# Fitting a minibinder to a helical WXG100 protein

The surface this binder covers is a long, mostly helical stretch of a WXG100 family type VII secretion target from Mycobacteroides. Aromatic and aliphatic side chains run along it, interspersed with polar and charged ones. The binder has 73 residues and meets this surface mainly through two helices.

Target sequence: MTERKYNLGEMGEFISYLTKQETALKDAAQQVKKAAEGILSEYTGKGADAFRDTQQQWQQAFEKHVESLGTMRKRITIARDNYQKAETANSQMHS

Starting binder: MSIENRLRIKQLKKAAEPAQLKFIRLLKRYYKFEDKTIQDDSGRSDDGDYRSETSFTDEFFDFLAFDALFMVL

Structure prediction before any mutation:
């Protein structure tokens, strides 16, 4: 039987990793926005409007997904804090 | 479509595709870590569509249709 096992250090490392990746994703979204603006600076009309709408929808969706990753990261943070409290309580009970 | 626009679309894809793939990989890694380290909770359904890779992929791949939009420019 395999039990779920946690490691407070590993959880902390994963939280830091997610934070860095969220920042990198935000930077990538800005690079996509800049590239799209460069294209739109040369074109007008119905095709350019459709491209702009698609880019804005992608931008909105991508940024919302990055925000959701932040919420999910906070769940790991809360879990780590709870495990730390439980380990502290268990240690005090046995001492 | 002009050569210049083809290059700009290529640059746009080079920025967008790795970002989307990174997000997908991060999401998979998050759920794998969560399943190992966090007790199950029925209240996690607010991220429910992310467990379906197809639904997430379809949402992002609309962006990759930029080439089709440029056929009308």

Every structure and outcome here comes from computation, with no measured affinities behind it. Each step makes one or more swaps in the parent, the best design up to that point.

## 1. A16L/T37W

Under A16L/T37W, interaction with the target is predicted to be disfavored. In the parent's first helix, Ala16 sits against target Val32 and Trp58, and Thr37 makes a backbone hydrogen bond to target Tyr83. The variant has no reliable pose. Either larger side chain might crowd the interface, and the starting design remains the parent.

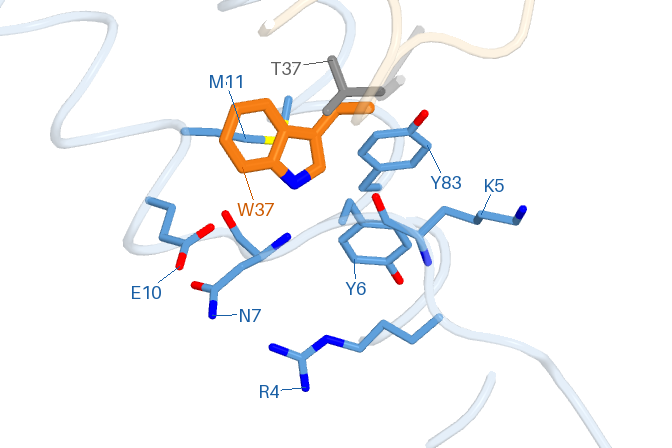
T37W near target Tyr6, Met11 and Tyr83, with the old side chain in gray, the new one in orange and target residues in blue. Each close-up shows one of several predicted models, with close polar atoms joined by dashes; the text follows the consensus of the predictions, so the two can differ.

## 2. A19P/D35L

Relative to the parent, A19P/D35L makes the predicted interaction much weaker. Binder Ala19 rests on target Phe62, while Asp35 has no lasting contact. The variant cannot be placed with confidence and is dropped. Proline, which disrupts backbone hydrogen bonding in mid-helix, is the likelier culprit, though it is not tested alone.

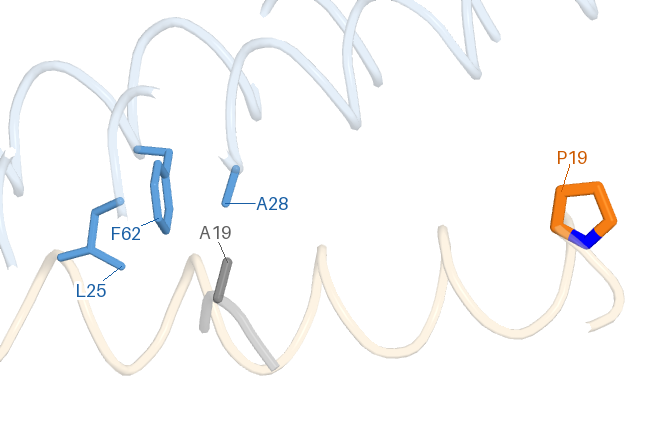
A19P laid onto the parent's pose, near target Leu25, Ala28 and Phe62.

## 3. F33A

Let's talk about F33A, which badly hurts predicted binding. Late in the first helix, binder Phe33 lies against target Glu10, Met11, Phe14 and Ile76. With alanine there, no dependable pose emerges. The ring probably anchors this end of the binder by filling a largely hydrophobic patch that a methyl group cannot cover. Phe33 stays.

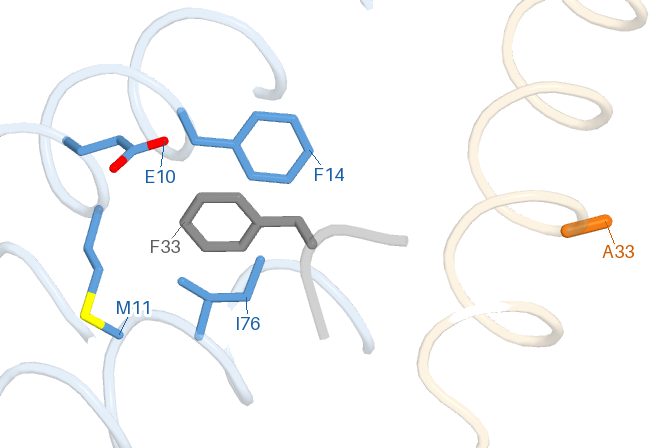
F33A laid onto the parent's pose, with target Glu10, Met11, Phe14 and Ile76.

## 4. Y50F/F70L

Applied to the parent, Y50F/F70L is about neutral for predicted binding. Tyr50, in the binder's loop, hydrogen-bonds to target His65 and touches Ser68; phenylalanine, lacking the hydroxyl, lies against target Arg75 instead. In the second helix, Leu70 gives up the contact Phe70 has with target Phe51. These contacts seem dispensable here, but neither swap is kept.

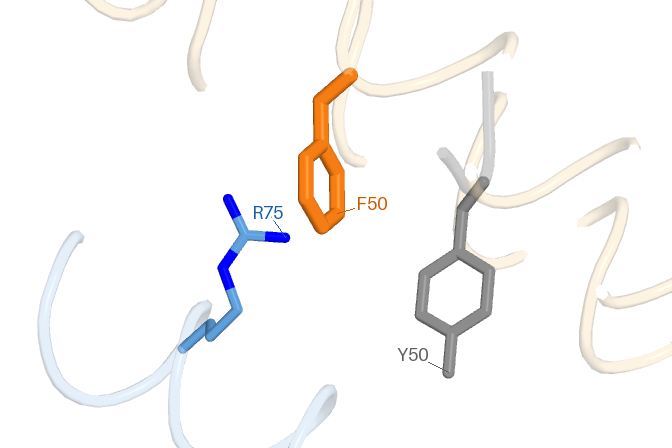
Y50F beside target Arg75, with the old binder laid onto the new pose.

## 5. F66H

Under F66H, the modelled interaction is essentially unaffected. Phe66, in the binder's second helix, rests on target Phe51 and Thr54, whereas the more polar histidine finds no stable partner. The pose shifts: binder Ala19 reaches target Ala28 and binder Tyr30 reaches target Phe14, while Thr37 loses its backbone bond. Gains may offset losses, and the parent is unchanged.

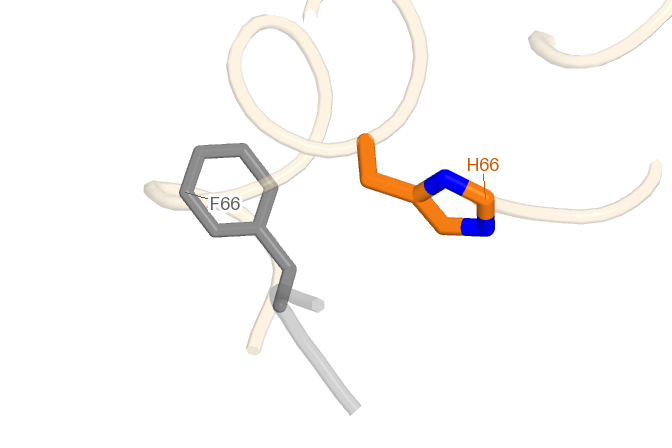
F66H with the old binder laid onto the new pose and no target residue close enough to draw.

## 6. A19G/V72L

Relative to the parent, A19G/V72L greatly weakens the predicted interaction. Glycine removes the methyl group that binder Ala19 sets against target Phe62, while Val72, in the second helix, has no regular contact to lose. The pose becomes uncertain and the pair is discarded. Glycine and proline both suit helices poorly, which could explain this result and step 2, although each comes with another swap.

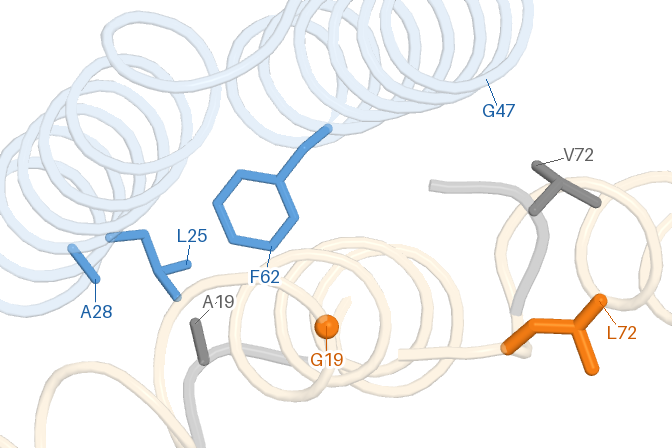
A19G/V72L laid onto the parent's pose, with target Leu25, Ala28, Gly47 and Phe62.

## 7. F23L/D47E

Let's talk about F23L/D47E, which helps predicted binding. Midway along the first helix, binder Phe23 touches target Leu25, His65 and Leu69. Leucine keeps these and adds Phe62 and Val66, so its branched shape may settle better into this hydrophobic hollow. In the loop, Asp47 only grazes target Arg75, and Glu47 has no lasting partner.

The pose also shifts. Binder Met1 and Ile9 reach target Tyr43, Ile9 meets target Ile39, and binder Arg29 leaves target Tyr17. The contacts point toward Leu23 without isolating its effect. Both swaps enter the new parent.

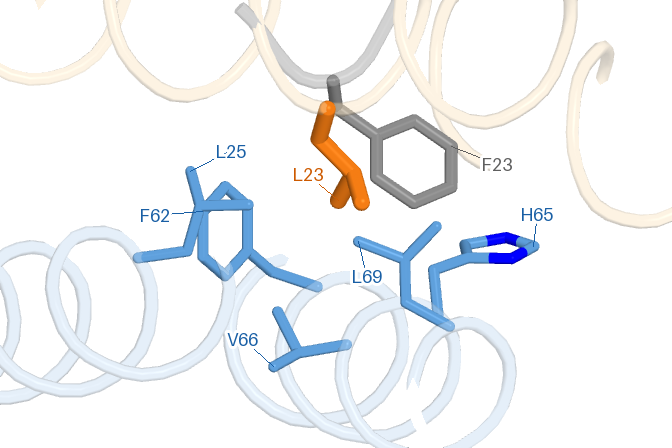
F23L among target Leu25, Phe62, His65, Val66 and Leu69.

## 8. K22L

Applied to the parent, K22L disfavors binding in the model. Lys22, in the binder's first helix, hydrogen-bonds to target Gln21 and leans on Leu25. Leucine keeps only the Leu25 contact, and farther off, binder Ile9 loses target Tyr43 and Phe51. A purely nonpolar side chain may be a poor match for this partly polar spot. Lys22 is retained.

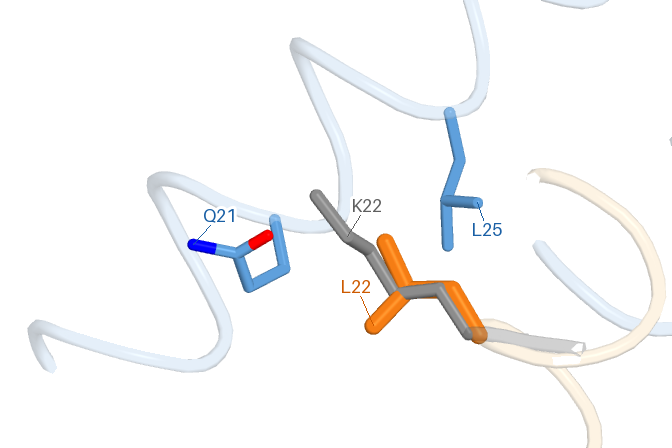
K22L beside target Gln21 and Leu25.

## 9. N5L

Under N5L, interaction with the target is predicted to be favored. Near the start of the first helix, binder Asn5 touches only target Tyr43, whereas leucine also covers Gly47 and Ala48. Those small residues plausibly leave room for a nonpolar group beside the tyrosine ring. Contacts nearby reshuffle, with binder Glu4 and Arg8 replacing Met1 and Ile9 on target Tyr43. This variant becomes the parent.

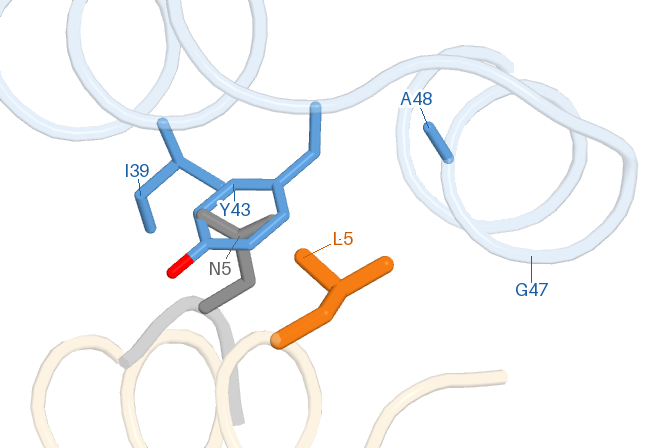
N5L near target Ile39, Tyr43, Gly47 and Ala48.

## 10. D49W/F66N

Relative to the parent, D49W/F66N makes the computed interaction weaker. Binder loop position 49 stays clear of the target with either residue. Phe66 by now lies across target Trp58, Ala61, Phe62 and His65, all of which asparagine abandons, and the salt bridge from binder Asp62 to target Lys64 also goes. The ring may matter more in this pose than in step 5, though Trp49 could share the blame. Neither swap is kept.

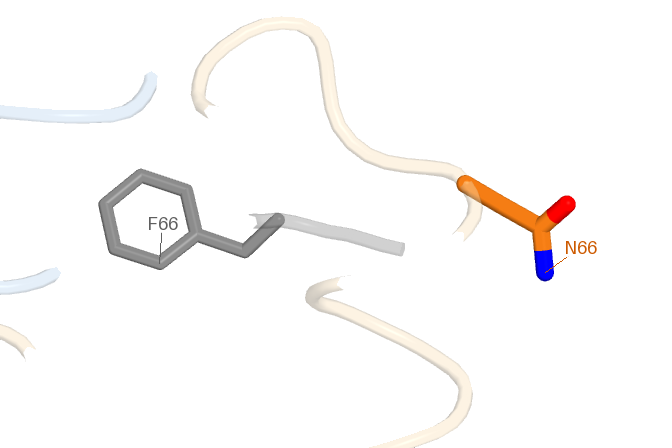
F66N with the old binder laid onto the new pose and no target residue near enough to show.

## 11. R8Y/T37N

Let's talk about R8Y/T37N, which sharply hurts predicted binding. Arg8, early in the binder's first helix, lies along target Ile39 and Tyr43 and forms a salt bridge with Glu42. Thr37 only brushes target Tyr6. The variant yields no trustworthy pose and is set aside. Tyrosine cannot replace arginine's charge, making position 8 the stronger suspect.

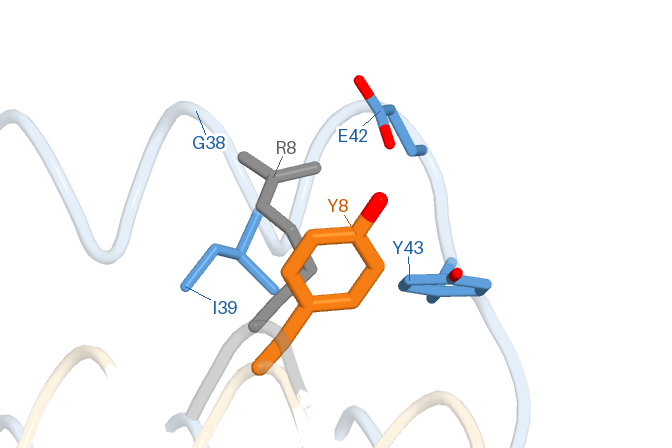
R8Y near target Gly38, Ile39, Glu42 and Tyr43.

## 12. I9A/K36R

Applied to the parent, I9A/K36R is predicted to disfavor binding. Both sites are in the binder's first helix. Ala9 still touches target Phe51, as Ile9 does, and Arg36 loses Lys36's faint contact with target Lys5. Elsewhere, binder Leu23 lets go of target Leu69. Alanine may bury less of Phe51, but the contacts give no clear explanation. The parent stands.

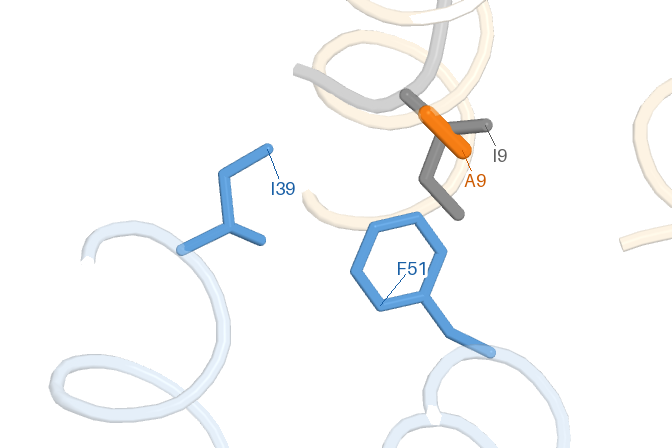
I9A beside target Ile39 and Phe51.

## 13. R29A

Under R29A, the predicted interaction is about unchanged. Binder Arg29 rests on target Phe14, which alanine no longer reaches. This first-helix contact appears to contribute little, in contrast to that of Phe33 one turn along. With nothing gained, the swap is not carried forward.

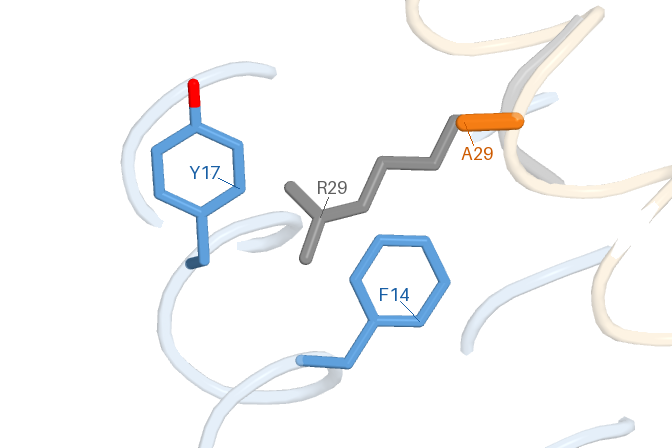
R29A near target Phe14 and Tyr17.

## 14. L69F/L73A

Relative to the parent, L69F/L73A weakens the modelled interaction. In the binder's second helix, Phe69 keeps Leu69's contact with target Trp58 but trades Gln57 for Gln55. At the chain's end, Leu73 covers target Phe51, Thr54 and Gln55, while alanine holds none of them. Losing that cover is a plausible cost, though Phe69 may contribute. Both leucines stay.

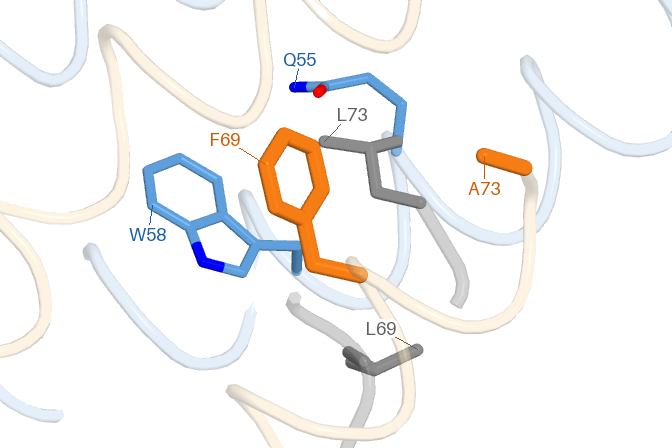
L69F/L73A near target Gln55 and Trp58, with the old binder laid onto the new pose.

## 15. Y50R

Let's talk about Y50R, which leaves predicted binding much as it is. In this parent, the binder's Tyr50 has no consistent contact with the target, and arginine makes none either. As in step 4, this loop position seems tolerant. The parent carries on.

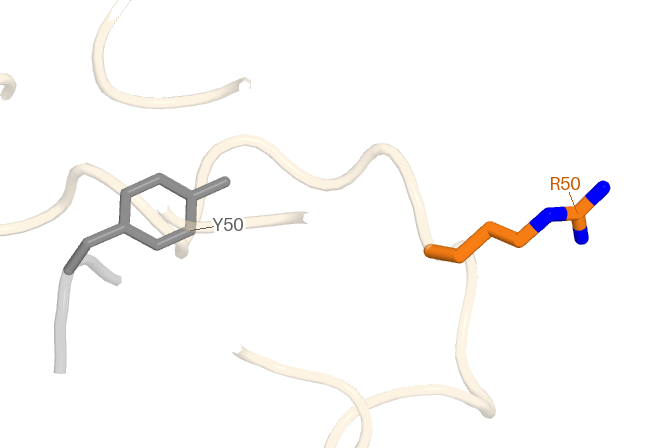
Y50R with the old binder laid onto the new pose and no target residue within drawing range.

## 16. K22R

Applied to the parent, K22R is computed to be roughly binding-neutral. Binder Arg22 keeps target Leu25 but loses lysine's packing and hydrogen bond with Gln21. That bond alone therefore seems unlikely to explain step 8. A long, positively charged side chain, which lysine and arginine both offer, may be what counts. The swap is not adopted.

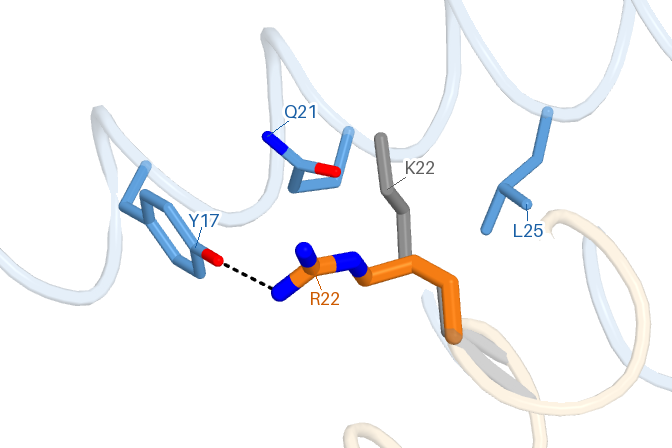
K22R near target Tyr17, Gln21 and Leu25.

## 17. L12F/F63L

Under L12F/F63L, the target interaction is predicted to be favored. Leu12, in the binder's first helix, sits among target Val32, Ala36, Ile39 and Phe51. Phenylalanine keeps them all and extends to Ala35 and Gln55, suggesting that this alanine-lined pocket has room for a ring.

In the second helix, Phe63 only skims target His65 and Leu63 makes no lasting contact, while binder Leu73 gains target Trp58. Phe12 is the likelier source of the benefit, but the two swaps are tested together, and both pass into the new parent.

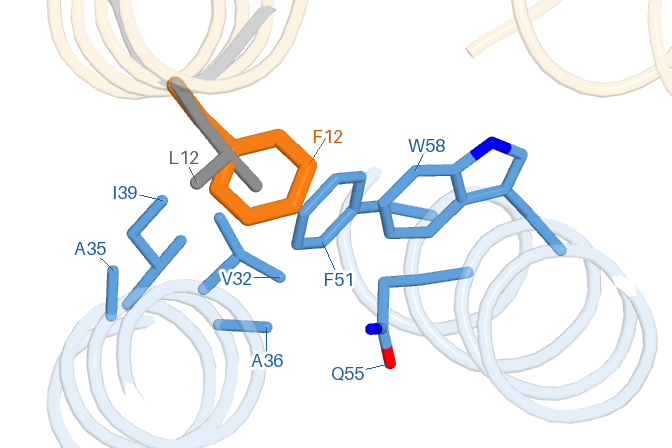
L12F among target Val32, Ala35, Ala36, Ile39, Phe51, Gln55 and Trp58.

## 18. D62R/L73Q

Relative to the parent, D62R/L73Q makes the predicted interaction far weaker. In the binder's second helix, Asp62 forms a salt bridge with target Lys64; arginine reverses the charge and merely grazes target His65. Gln73 loses Leu73's hold on target Phe51, Thr54, Gln55 and Trp58. Binder Phe66 and Leu69 shed contacts too. Either swap could loosen this helix, and the pair is rejected.

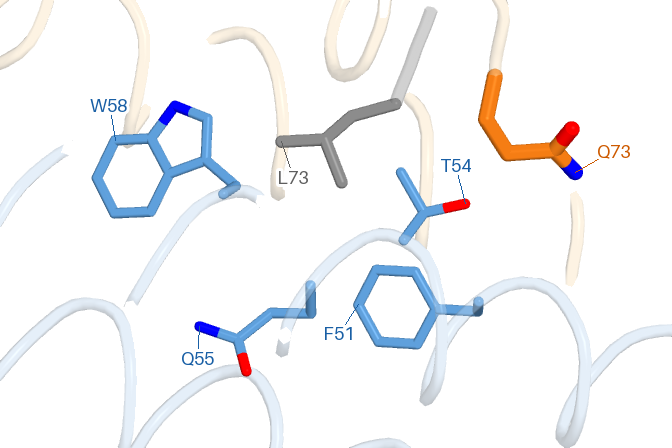
L73Q near target Phe51, Thr54, Gln55 and Trp58.

## 19. K22L/D67F

Let's talk about K22L/D67F, which hurts predicted binding. Binder Leu22 again keeps target Leu25 and loses Gln21. Position 67, in the second helix, has no regular target contact as aspartate or phenylalanine. The result echoes step 8, suggesting that the loss of lysine is again responsible. The parent is retained.

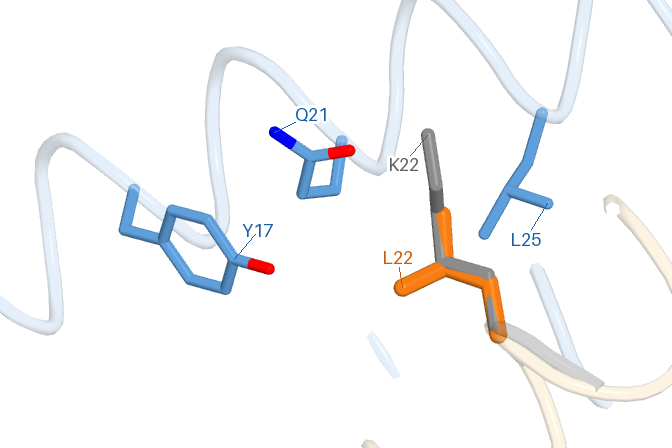
K22L near target Tyr17, Gln21 and Leu25.

## The resulting design

The best design is the one from step 17, carrying N5L/L12F/F23L/D47E/F63L. It is predicted to bind far better than the start, and its modelled interface is confident.

Final binder: MSIELRLRIKQFKKAAEPAQLKLIRLLKRYYKFEDKTIQDDSGRSDEGDYRSETSFTDEFFDLLAFDALFMVL

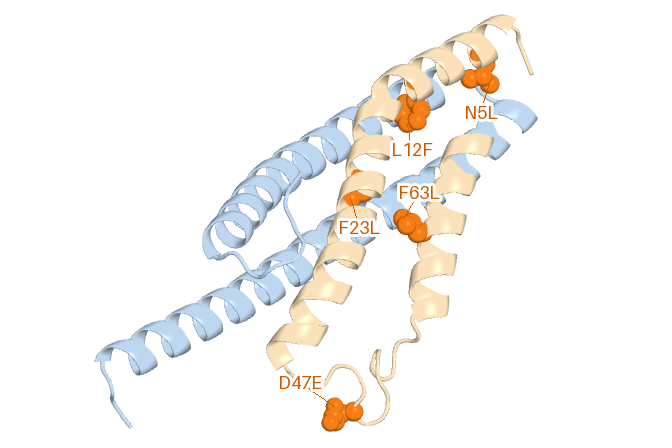
The whole final complex, with the target in pale blue, the binder in pale orange and side chains that differ from the start as orange spheres.

## What this target wants

The predictions favor a first helix with well-fitted hydrophobic side chains along its length. Binder Leu5 covers target Tyr43, Gly47 and Ala48, and Phe12 fills the pocket around target Val32, Ala36 and Phe51. Leu23 sits between target Leu25, Phe62 and Leu69, and Phe33 lies on target Met11, Phe14 and Ile76. Single swaps support Leu5 and Phe33, while the evidence for Phe12 and Leu23 comes from pairs.

On the second helix and its tail, the predictions favor nonpolar cover for target Trp58 and its neighbors, supplied by binder Phe66, Leu69, Phe70 and Leu73. They also favor a positive side chain at binder position 22 and, more tentatively, keeping Arg8 opposite target Glu42 and Asp62 opposite target Lys64. Binder positions 29 and 50 appear forgiving.

The clearest things to avoid are trimming Phe33 to alanine and putting leucine at position 22. Paired swaps also argue against proline or glycine at position 19, small or polar residues at 73, shrinking Ile9, and added bulk at 16 and 37 together.